The target is a DUF4275 family protein from Gammaproteobacteria.

Target sequence: MKRKPAAVSVTPGPIERFLSASEVEAHIERWMVSFGTDGTGIHIEQFLWHVFSYKRFPSTSRSEAVAQYEQHVAAEFVVISNDREAGLITKKRPIACSWQDWLVFPSNLAWTMAFTHEDEWLGPYFAKSTMFESLDAENRKAVRKASEAEQARSKGWG

Starting minibinder sequence: QLTPEEYEEKVYEQRYRLDANKEAMKKFWEFLREKLKELGKEYTPDEMEDLYHKYMLEFIEQGGLQ

This is the structural model for those sequences.
């Protein structure tokens, strides 16, 4: 029933699971509430990341965006194609994907990265939620718990 | 001569048209690389954005979307 070919890849991966269409819609709806509040004069429904590239929501770009992305943590990452046709979950910070335009964010939307077909020139873009401080604190706690669980497993406790 | 607002509207509309046409976008990147190679310097992010928009409009004026 589904045609999710092997052409979809994410680096470093692995892909933990693919999202259903309804999960993709739900994540994008929440993303739009957090970042897509001002679509004035842009075609945000077709290019979500235009909200950043057209400065409707504060963001950093290029090397500064990459630096921010590398600094801010998540226990897992939601990855969704800009065209909203596909999405996935992975636990290691994505640095490459077979989609041309794609979004990365923690499920609580503390922040978002947008990788675009303009990244050689203008992008990528990184933005913080207006609720960043509290949401990022949740993510740091979740990462610490995941690390402690991994340590327990390697010692044979769990 | 365009006002700043008219220029921004034109830039956005043409950029949207280009973003929506993957084949034209690839040709534009080749065009842009050649233009920037002729200038022979590195650019700040703001300078690059201005040049990107300038050469995008030039590319489209030359029939790049056709």
């Amino acid at each position: 029933m589904k045609r999710k070919p092997a052409a979809v890849s994410v680096t470093p991966g692995p892909i933990e699971r693919f999202l259903s269409a309804s999960e993709v819609e739900a994540h994008i709806e929440r993303w739009m509430v957090s970042f897509g509040t001002d679509g004035t004069g842009i075609h945000i429904e077709q290019f979500l990341w235009h909200v950043f590239s057209y400065k409707r929501f504060p963001s950093t770009s290029r090397s500064e965006a990459v630096a921010q992305y590398e600094q801010h943590v998540a226990a897992e990452f939601v990855v969704i194609s800009n065209d909203r046709e596909a999405g996935l979950i992975t636990k290691k910070r994505p640095i490459a994907c077979s989609w041309q335009d794609w979004l990365v964010f923690p499920s609580n939307l503390a922040w978002t990265m947008a990788f675009t077909h303009e990244d050689e020139w203008l992008g990528p873009y990184f933005a913080k939620s207006t609720m960043f401080e509290s949401l990022d604190a949740e993510n740091r706690k979740a990462v610490r718990k995941a690390s402690e669980a991994e340590q327990a497993r390697s010692k044979g406790w769990g | 001569q365009l006002t700043p607002e008219e220029y921004e509207e034109k830039v956005y509309e043409q950029r949207y048209r280009l973003d929506a046409n993957k084949e034209a976008m690839k040709k534009f990147w080749e065009f842009l690389r050649e233009k920037l190679k002729e200038l022979g310097k590195e650019y700040t992010p703001d300078e690059m954005e201005d040049l990107y928009h300038k050469y995008m409009l030039e590319f489209i004026e030359q029939g790049g979307l056709q």

All structures here are computer models, and every statement about binding is a prediction drawn from them, not a measurement.

## Variant 1: positions 44 and 45

What happens when the starting binder takes T44→S in a loop and P45→A in helix 3?

Result: Predicted affinity rises, and this variant becomes the current lead. Neither old residue has a steady contact with the target. Now S44 grazes target R62, and A45 grazes target S61 and R62. Smaller or less rigid residues may let this corner settle closer, but such faint contacts explain little, and neither edit can be credited separately.

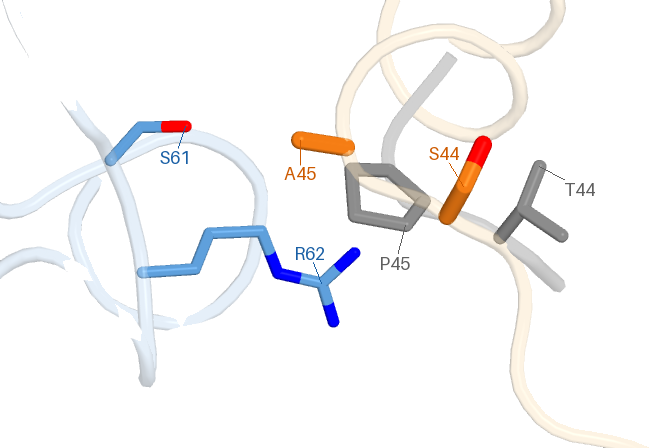
T44→S and P45→A near target S61 and R62, with old side chains gray, new ones orange and target residues blue. Throughout, dashed lines are the polar contacts of just the one model drawn; a bond that most other predictions lack is treated as absent in the text.

## Variant 2: positions 12 and 19

How does the current lead respond to Y12→L and D19→S, both in binder helix 1?

Result: Predicted affinity holds about level, so neither edit is kept. Y12 rests against target Y54 and makes a backbone hydrogen bond with it. L12 loses the bond but also reaches target G41, I42 and H43. S19 retains contact only with target F47, giving up D19's hydrogen bonds to target H50 and H117 but escaping the like charge of target E118. Gains and losses may cancel.

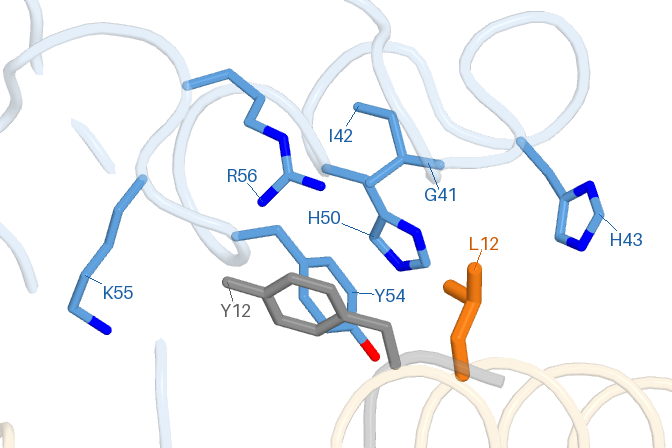
Y12→L beside target G41, I42, H43 and Y54.

## Variant 3: positions 8 and 16

What do E8→D and Y16→H do in binder helix 1?

Result: Predicted affinity falls, and both edits are dropped. D8 loses E8's faint touch on target R56. H16 still meets target H43 and F47 and hydrogen-bonds to target Q46, but lacks Y16's packing against Q46 and backbone hydrogen bond to target Y54. The smaller ring may cover this patch less well, though aspartate's poorer fit in helices could also matter.

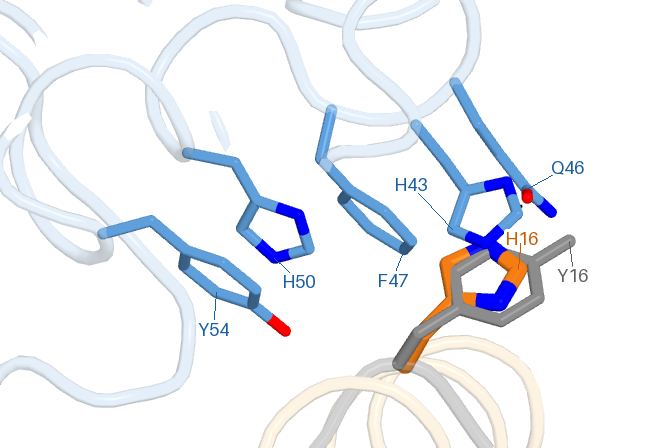
Y16→H beside target H43, Q46, F47 and Y54.

## Variant 4: positions 44 and 52

How does the binder fare with S44→W in the loop and Y52→V in helix 3?

Result: Predicted affinity falls sharply, and the current lead stays. The model cannot place this variant reliably, so its contacts are unknown. In the lead, Y52 lies against target W121 and L122, while S44 only brushes target R62. Valine may be too short to cover that hydrophobic patch, or tryptophan may crowd the loop.

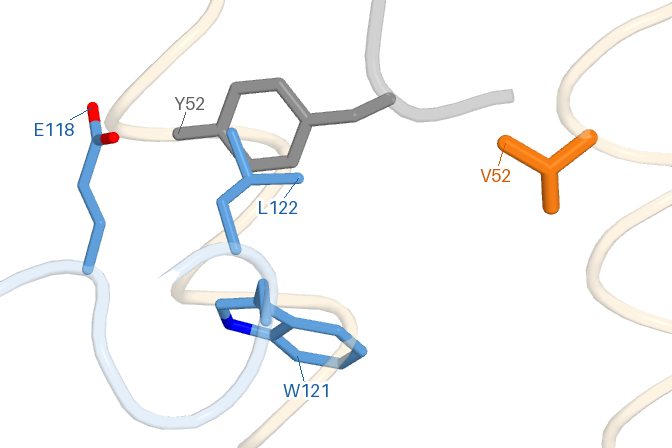
Y52→V near target E118, W121 and L122, with the variant laid onto the earlier design's pose.

## Variant 5: positions 43 and 49

What follows from Y43→T in the binder's loop and E49→Q in helix 3?

Result: There is little change in predicted affinity, and the edits are set aside. Binder position 43 skims target R62 with either side chain. Q49 exchanges E49's salt bridge to target K55 for a hydrogen bond to the backbone of target S53 and contact with target L122. The salt bridge therefore seems replaceable.

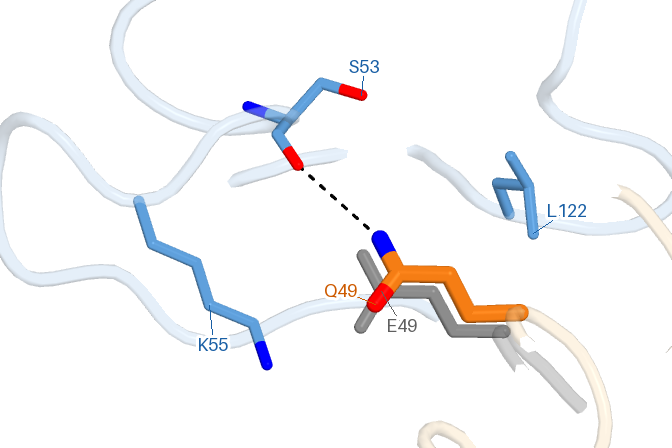
E49→Q among target S53, K55 and L122.

## Variant 6: positions 15 and 29

What is the effect of R15→Y in binder helix 1 with W29→R in helix 2?

Result: Predicted affinity drops steeply, and neither edit survives. Y15 lies against target H50 and E118 and hydrogen-bonds to target H117, but forfeits R15's salt bridge to E118. R29 forms that bridge instead, bonds to the H117 backbone and keeps W29's contact with target W121. Meanwhile, binder Y12 and Y16 lose their backbone hydrogen bonds to target Y54. Supplying the charge from helix 2 apparently does not compensate, although either edit could be responsible.

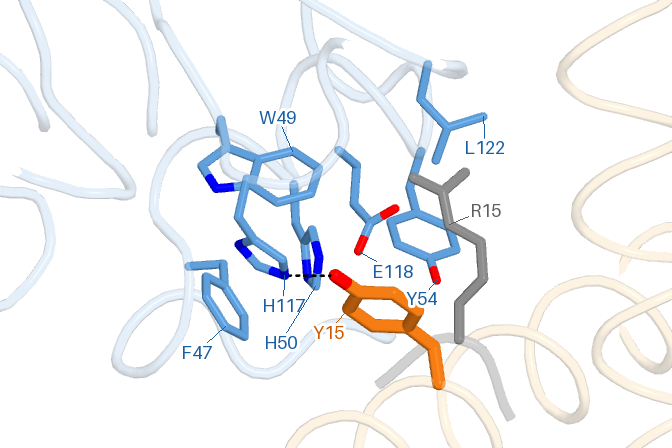
R15→Y beside target H50, Y54, H117 and E118.

## Variant 7: positions 19 and 49

Where do D19→I in binder helix 1 and E49→Q in helix 3 take the design?

Result: A large fall in predicted affinity leaves the current lead in place. No dependable bound arrangement emerges. Since Q49 is tolerated in variant 5, suspicion rests on I19. D19 hydrogen-bonds to target H50 and H117, yet variant 2 loses those bonds without net harm. The likelier trouble is a branched, nonpolar side chain in this partly polar site.

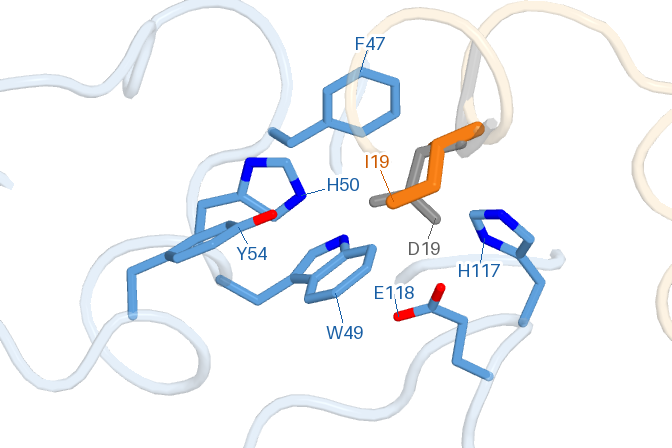
D19→I near target F47, W49, H50 and H117.

## Variant 8: position 29

What does W29→I do alone in binder helix 2?

Result: Predicted affinity rises, making this the current lead. W29 touches target H117 and W121, whereas I29 touches only W121. Elsewhere, binder Y43 and S44 gain backbone hydrogen bonds to target R62, and binder Y52 reaches target E118, though binder M48 leaves R62. Removing the bulky ring plausibly lets the rest of the binder seat better.

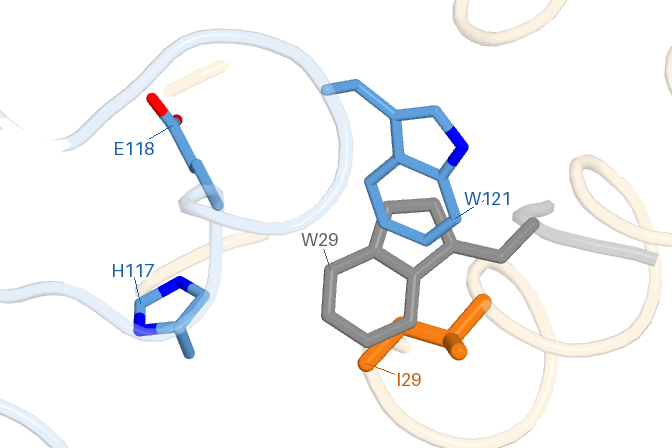
W29→I beside target H117, E118 and W121.

## Variant 9: positions 12 and 29

How do Y12→V in binder helix 1 and I29→H in helix 2 compare with the current lead?

Result: Predicted affinity climbs, and both edits pass into the new current lead. V12 loses Y12's backbone hydrogen bond to target Y54 but nestles against both Y54 and target I42, a natural setting for a compact hydrophobic group. H29 adds target H117 to the W121 contact, with a smaller ring than tryptophan's. Binder R15 also reaches target H50, and binder Y52 hydrogen-bonds to target E118, while binder Y16 loses its hydrogen bonds. The credit cannot be divided between the edits.

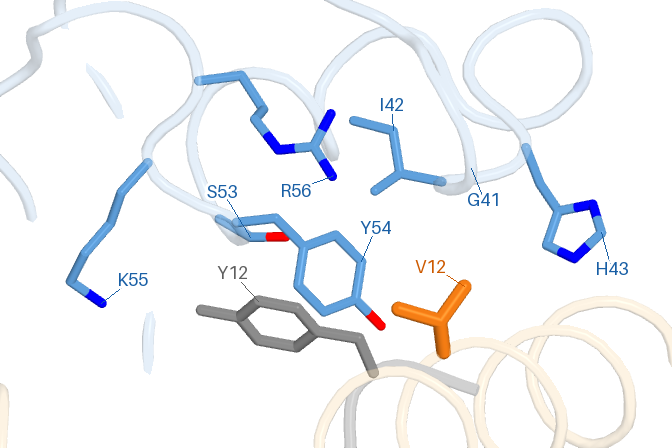
Y12→V beside target I42 and Y54.

## Variant 10: positions 13 and 33

What comes of E13→Q in binder helix 1 and R33→E in helix 2?

Result: Predicted affinity stays much the same, and the edits are not adopted. Q13 loses E13's hydrogen bond to target H43. E33 turns R33's salt bridge with target E120 into a meeting of like charges, but stays against target W121 and hydrogen-bonds to it. That bond may offset the losses, or these charged contacts may contribute little.

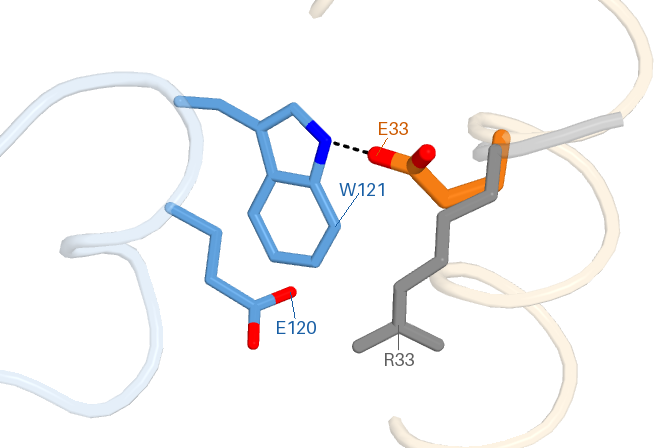
R33→E beside target E120 and W121.

## Variant 11: position 15

What does R15→Y do on its own in binder helix 1?

Result: Predicted affinity falls, so R15 stays. Arginine lies along target H50 and Y54, hydrogen-bonds to Y54 and forms a salt bridge with target E118. Tyrosine touches target F47, H50 and E118 and hydrogen-bonds to target H117 and E118, but loses the bridge and the hold on Y54. Binder D19 also loses its bond to H50. A neutral ring seems a poor substitute for a long, positive side chain here.

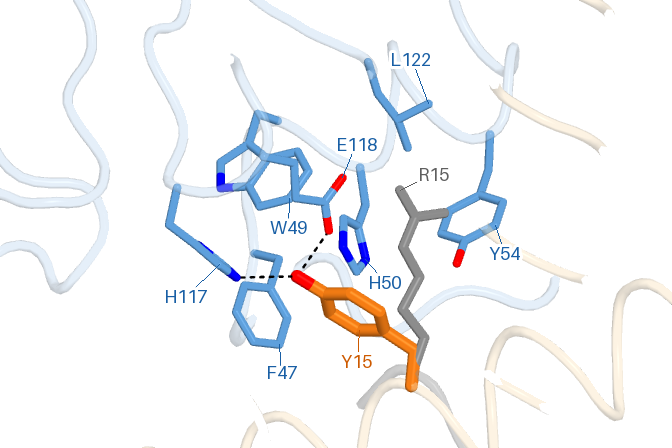
R15→Y among target F47, H50, Y54, H117 and E118.

## Variant 12: positions 12 and 36

How does the design respond to V12→L in binder helix 1 and L36→Q in helix 2?

Result: Predicted affinity plunges, and both edits are discarded. The variant's placement is too uncertain to read contacts from. In the current lead, V12 meets target I42 and Y54, and L36 only grazes target W121. Leucine at 12 is tolerated in variant 2, on an earlier lead, which points tentatively to Q36. A polar residue there might disturb the binder's own packing.

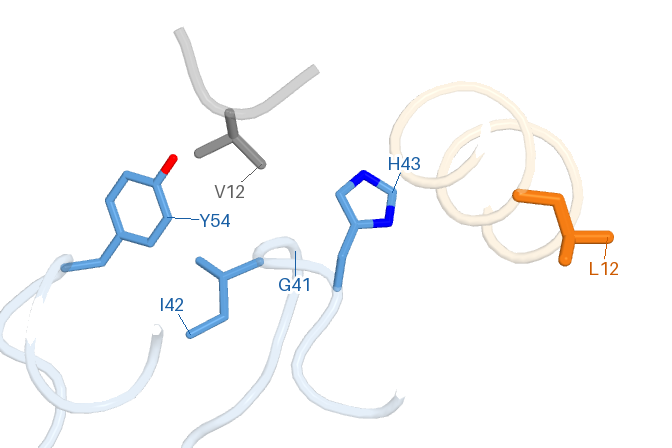
V12→L near target I42 and Y54, with the variant laid onto the earlier design's pose.

## Variant 13: position 33

What happens with R33→K in binder helix 2?

Result: Predicted affinity is essentially unchanged, and R33 remains. Lysine preserves both the salt bridge to target E120 and the contact with target W121, as befits another long, positive side chain.

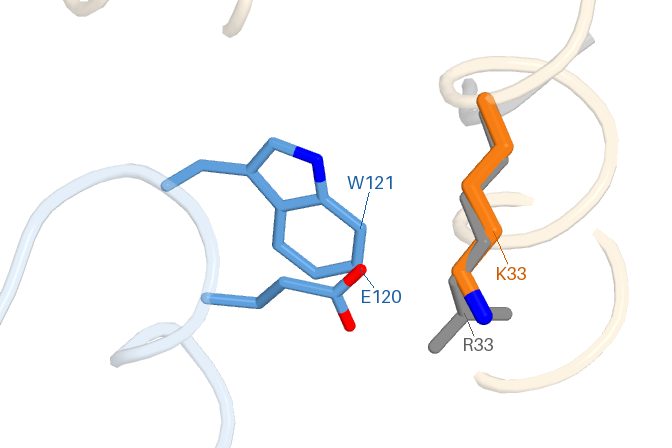
R33→K beside target E120 and W121.

## Variant 14: position 49

What is the effect of E49→D in binder helix 3?

Result: Predicted affinity barely moves, so E49 is retained. The shorter D49 loses the salt bridge to target K55 and only brushes target S53, K55 and L122. Binder D46 takes over the bridge, which may explain why the edit costs so little.

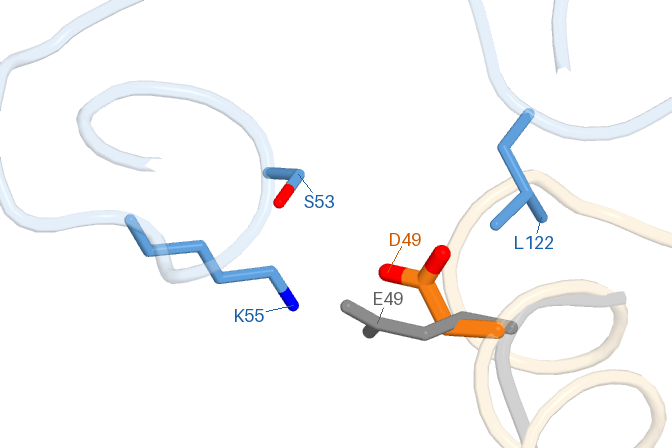
E49→D near target S53, K55 and L122.

## Variant 15: positions 16 and 19

What do Y16→E and D19→H do together in binder helix 1?

Result: Predicted affinity comes out about even, and the current lead stands. E16 keeps Y16's contact with target H43 and hydrogen-bonds to target Q46, but leaves target F47. H19 still touches F47 and bonds to target H117. It loses D19's bond to target H50 but replaces the like-charge pairing with target E118 by a hydrogen bond. That relief may balance the loss of the tyrosine ring.

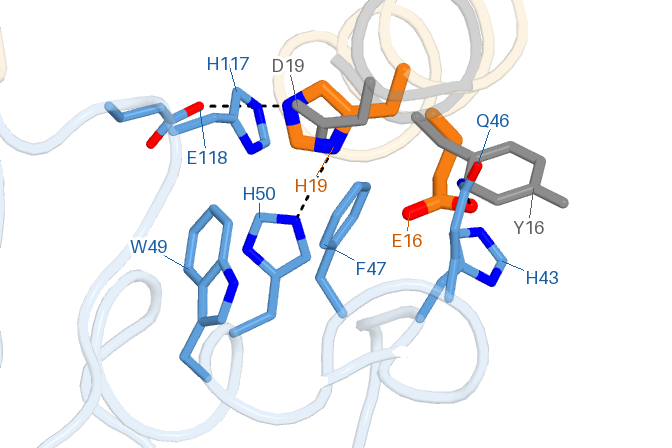
Y16→E and D19→H among target H43, Q46, F47, H117 and E118.

## Variant 16: position 33

How does the binder fare with R33→H in helix 2?

Result: No clear shift in predicted affinity appears, and the edit is left behind. H33 stays against target W121 and hydrogen-bonds to target E120 in place of the salt bridge. Together with variants 10 and 13, this suggests that positive charge is optional here.

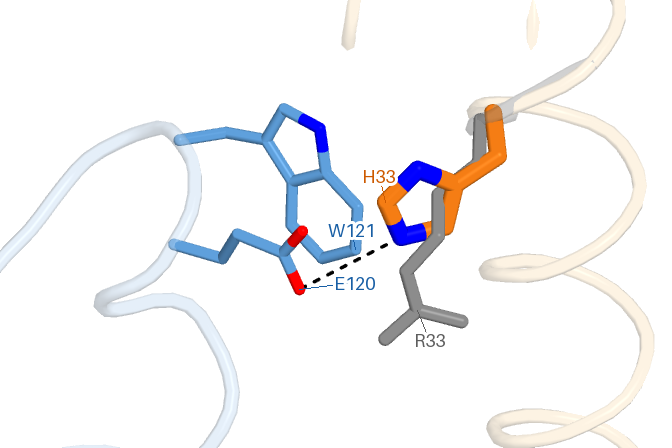
R33→H beside target E120 and W121.

## Variant 17: positions 15 and 49

What follows from R15→V in binder helix 1 and E49→D in helix 3?

Result: Predicted affinity falls a long way, and neither edit is kept. V15 merely grazes target Y54, losing R15's bond to it, its contact with target H50 and its salt bridge to target E118. Binder D19 and H29 also stop packing against target H117. D49 forms salt bridges with target K55 and R62. Because E49→D alone is neutral on this lead, the loss of arginine's reach and charge is the probable cause.

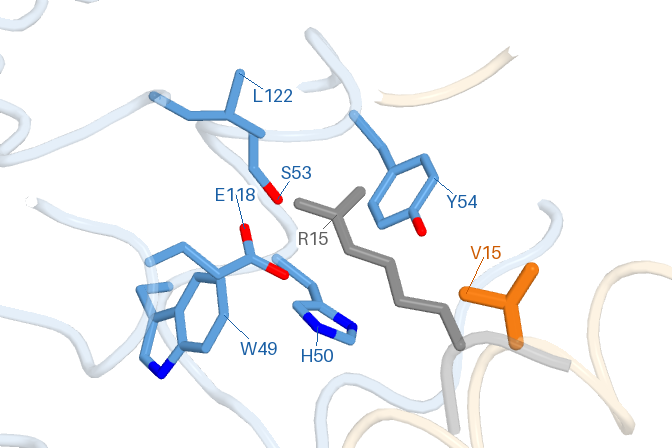
R15→V near target H50, Y54 and E118.

## What this target wants

The best design overall is variant 9, which differs from the start by Y12→V, W29→H, T44→S and P45→A. Its predicted affinity is far higher than the starting binder's, and its interface is modelled with confidence.

Final sequence: QLTPEEYEEKVVEQRYRLDANKEAMKKFHEFLREKLKELGKEYSADEMEDLYHKYMLEFIEQGGLQ

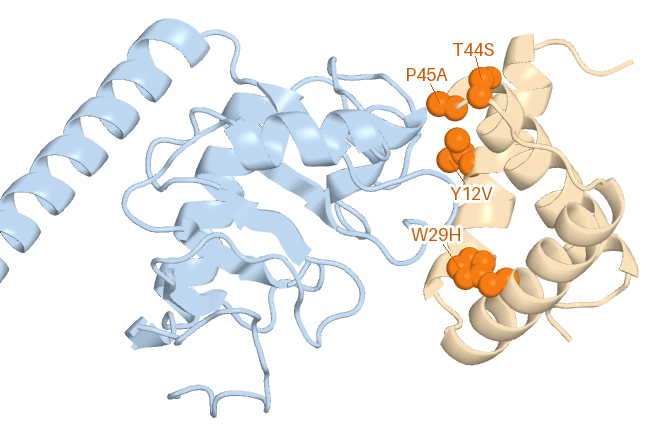
The whole final complex, with the target pale blue, the binder pale orange and side chains that differ from the start as orange spheres.

Along binder helix 1, the predictions most clearly favor arginine at 15, spanning target H50, Y54 and E118. Every variant that replaces it fares worse. Around it, they favor a compact hydrophobic residue at 12 against target I42 and Y54, tyrosine at 16 over target H43, Q46 and F47, and a polar residue at 19 near target H50 and H117.

Target W121 is the other focus, surrounded by binder H29, L32, R33, M48 and Y52. The predictions favor something smaller than tryptophan at 29, such as isoleucine or histidine, and keeping tyrosine at 52 against target E118, W121 and L122. Small residues at binder 44 and 45 appear to suit the edge near target R62. Binder positions 33 and 49 accept several polar side chains, so their salt bridges look dispensable.

Above all, the predictions argue against tyrosine or valine at binder position 15. Isoleucine at 19, arginine at 29, glutamine at 36, tryptophan at 44 and valine at 52 also warrant caution, though each appears only alongside another edit.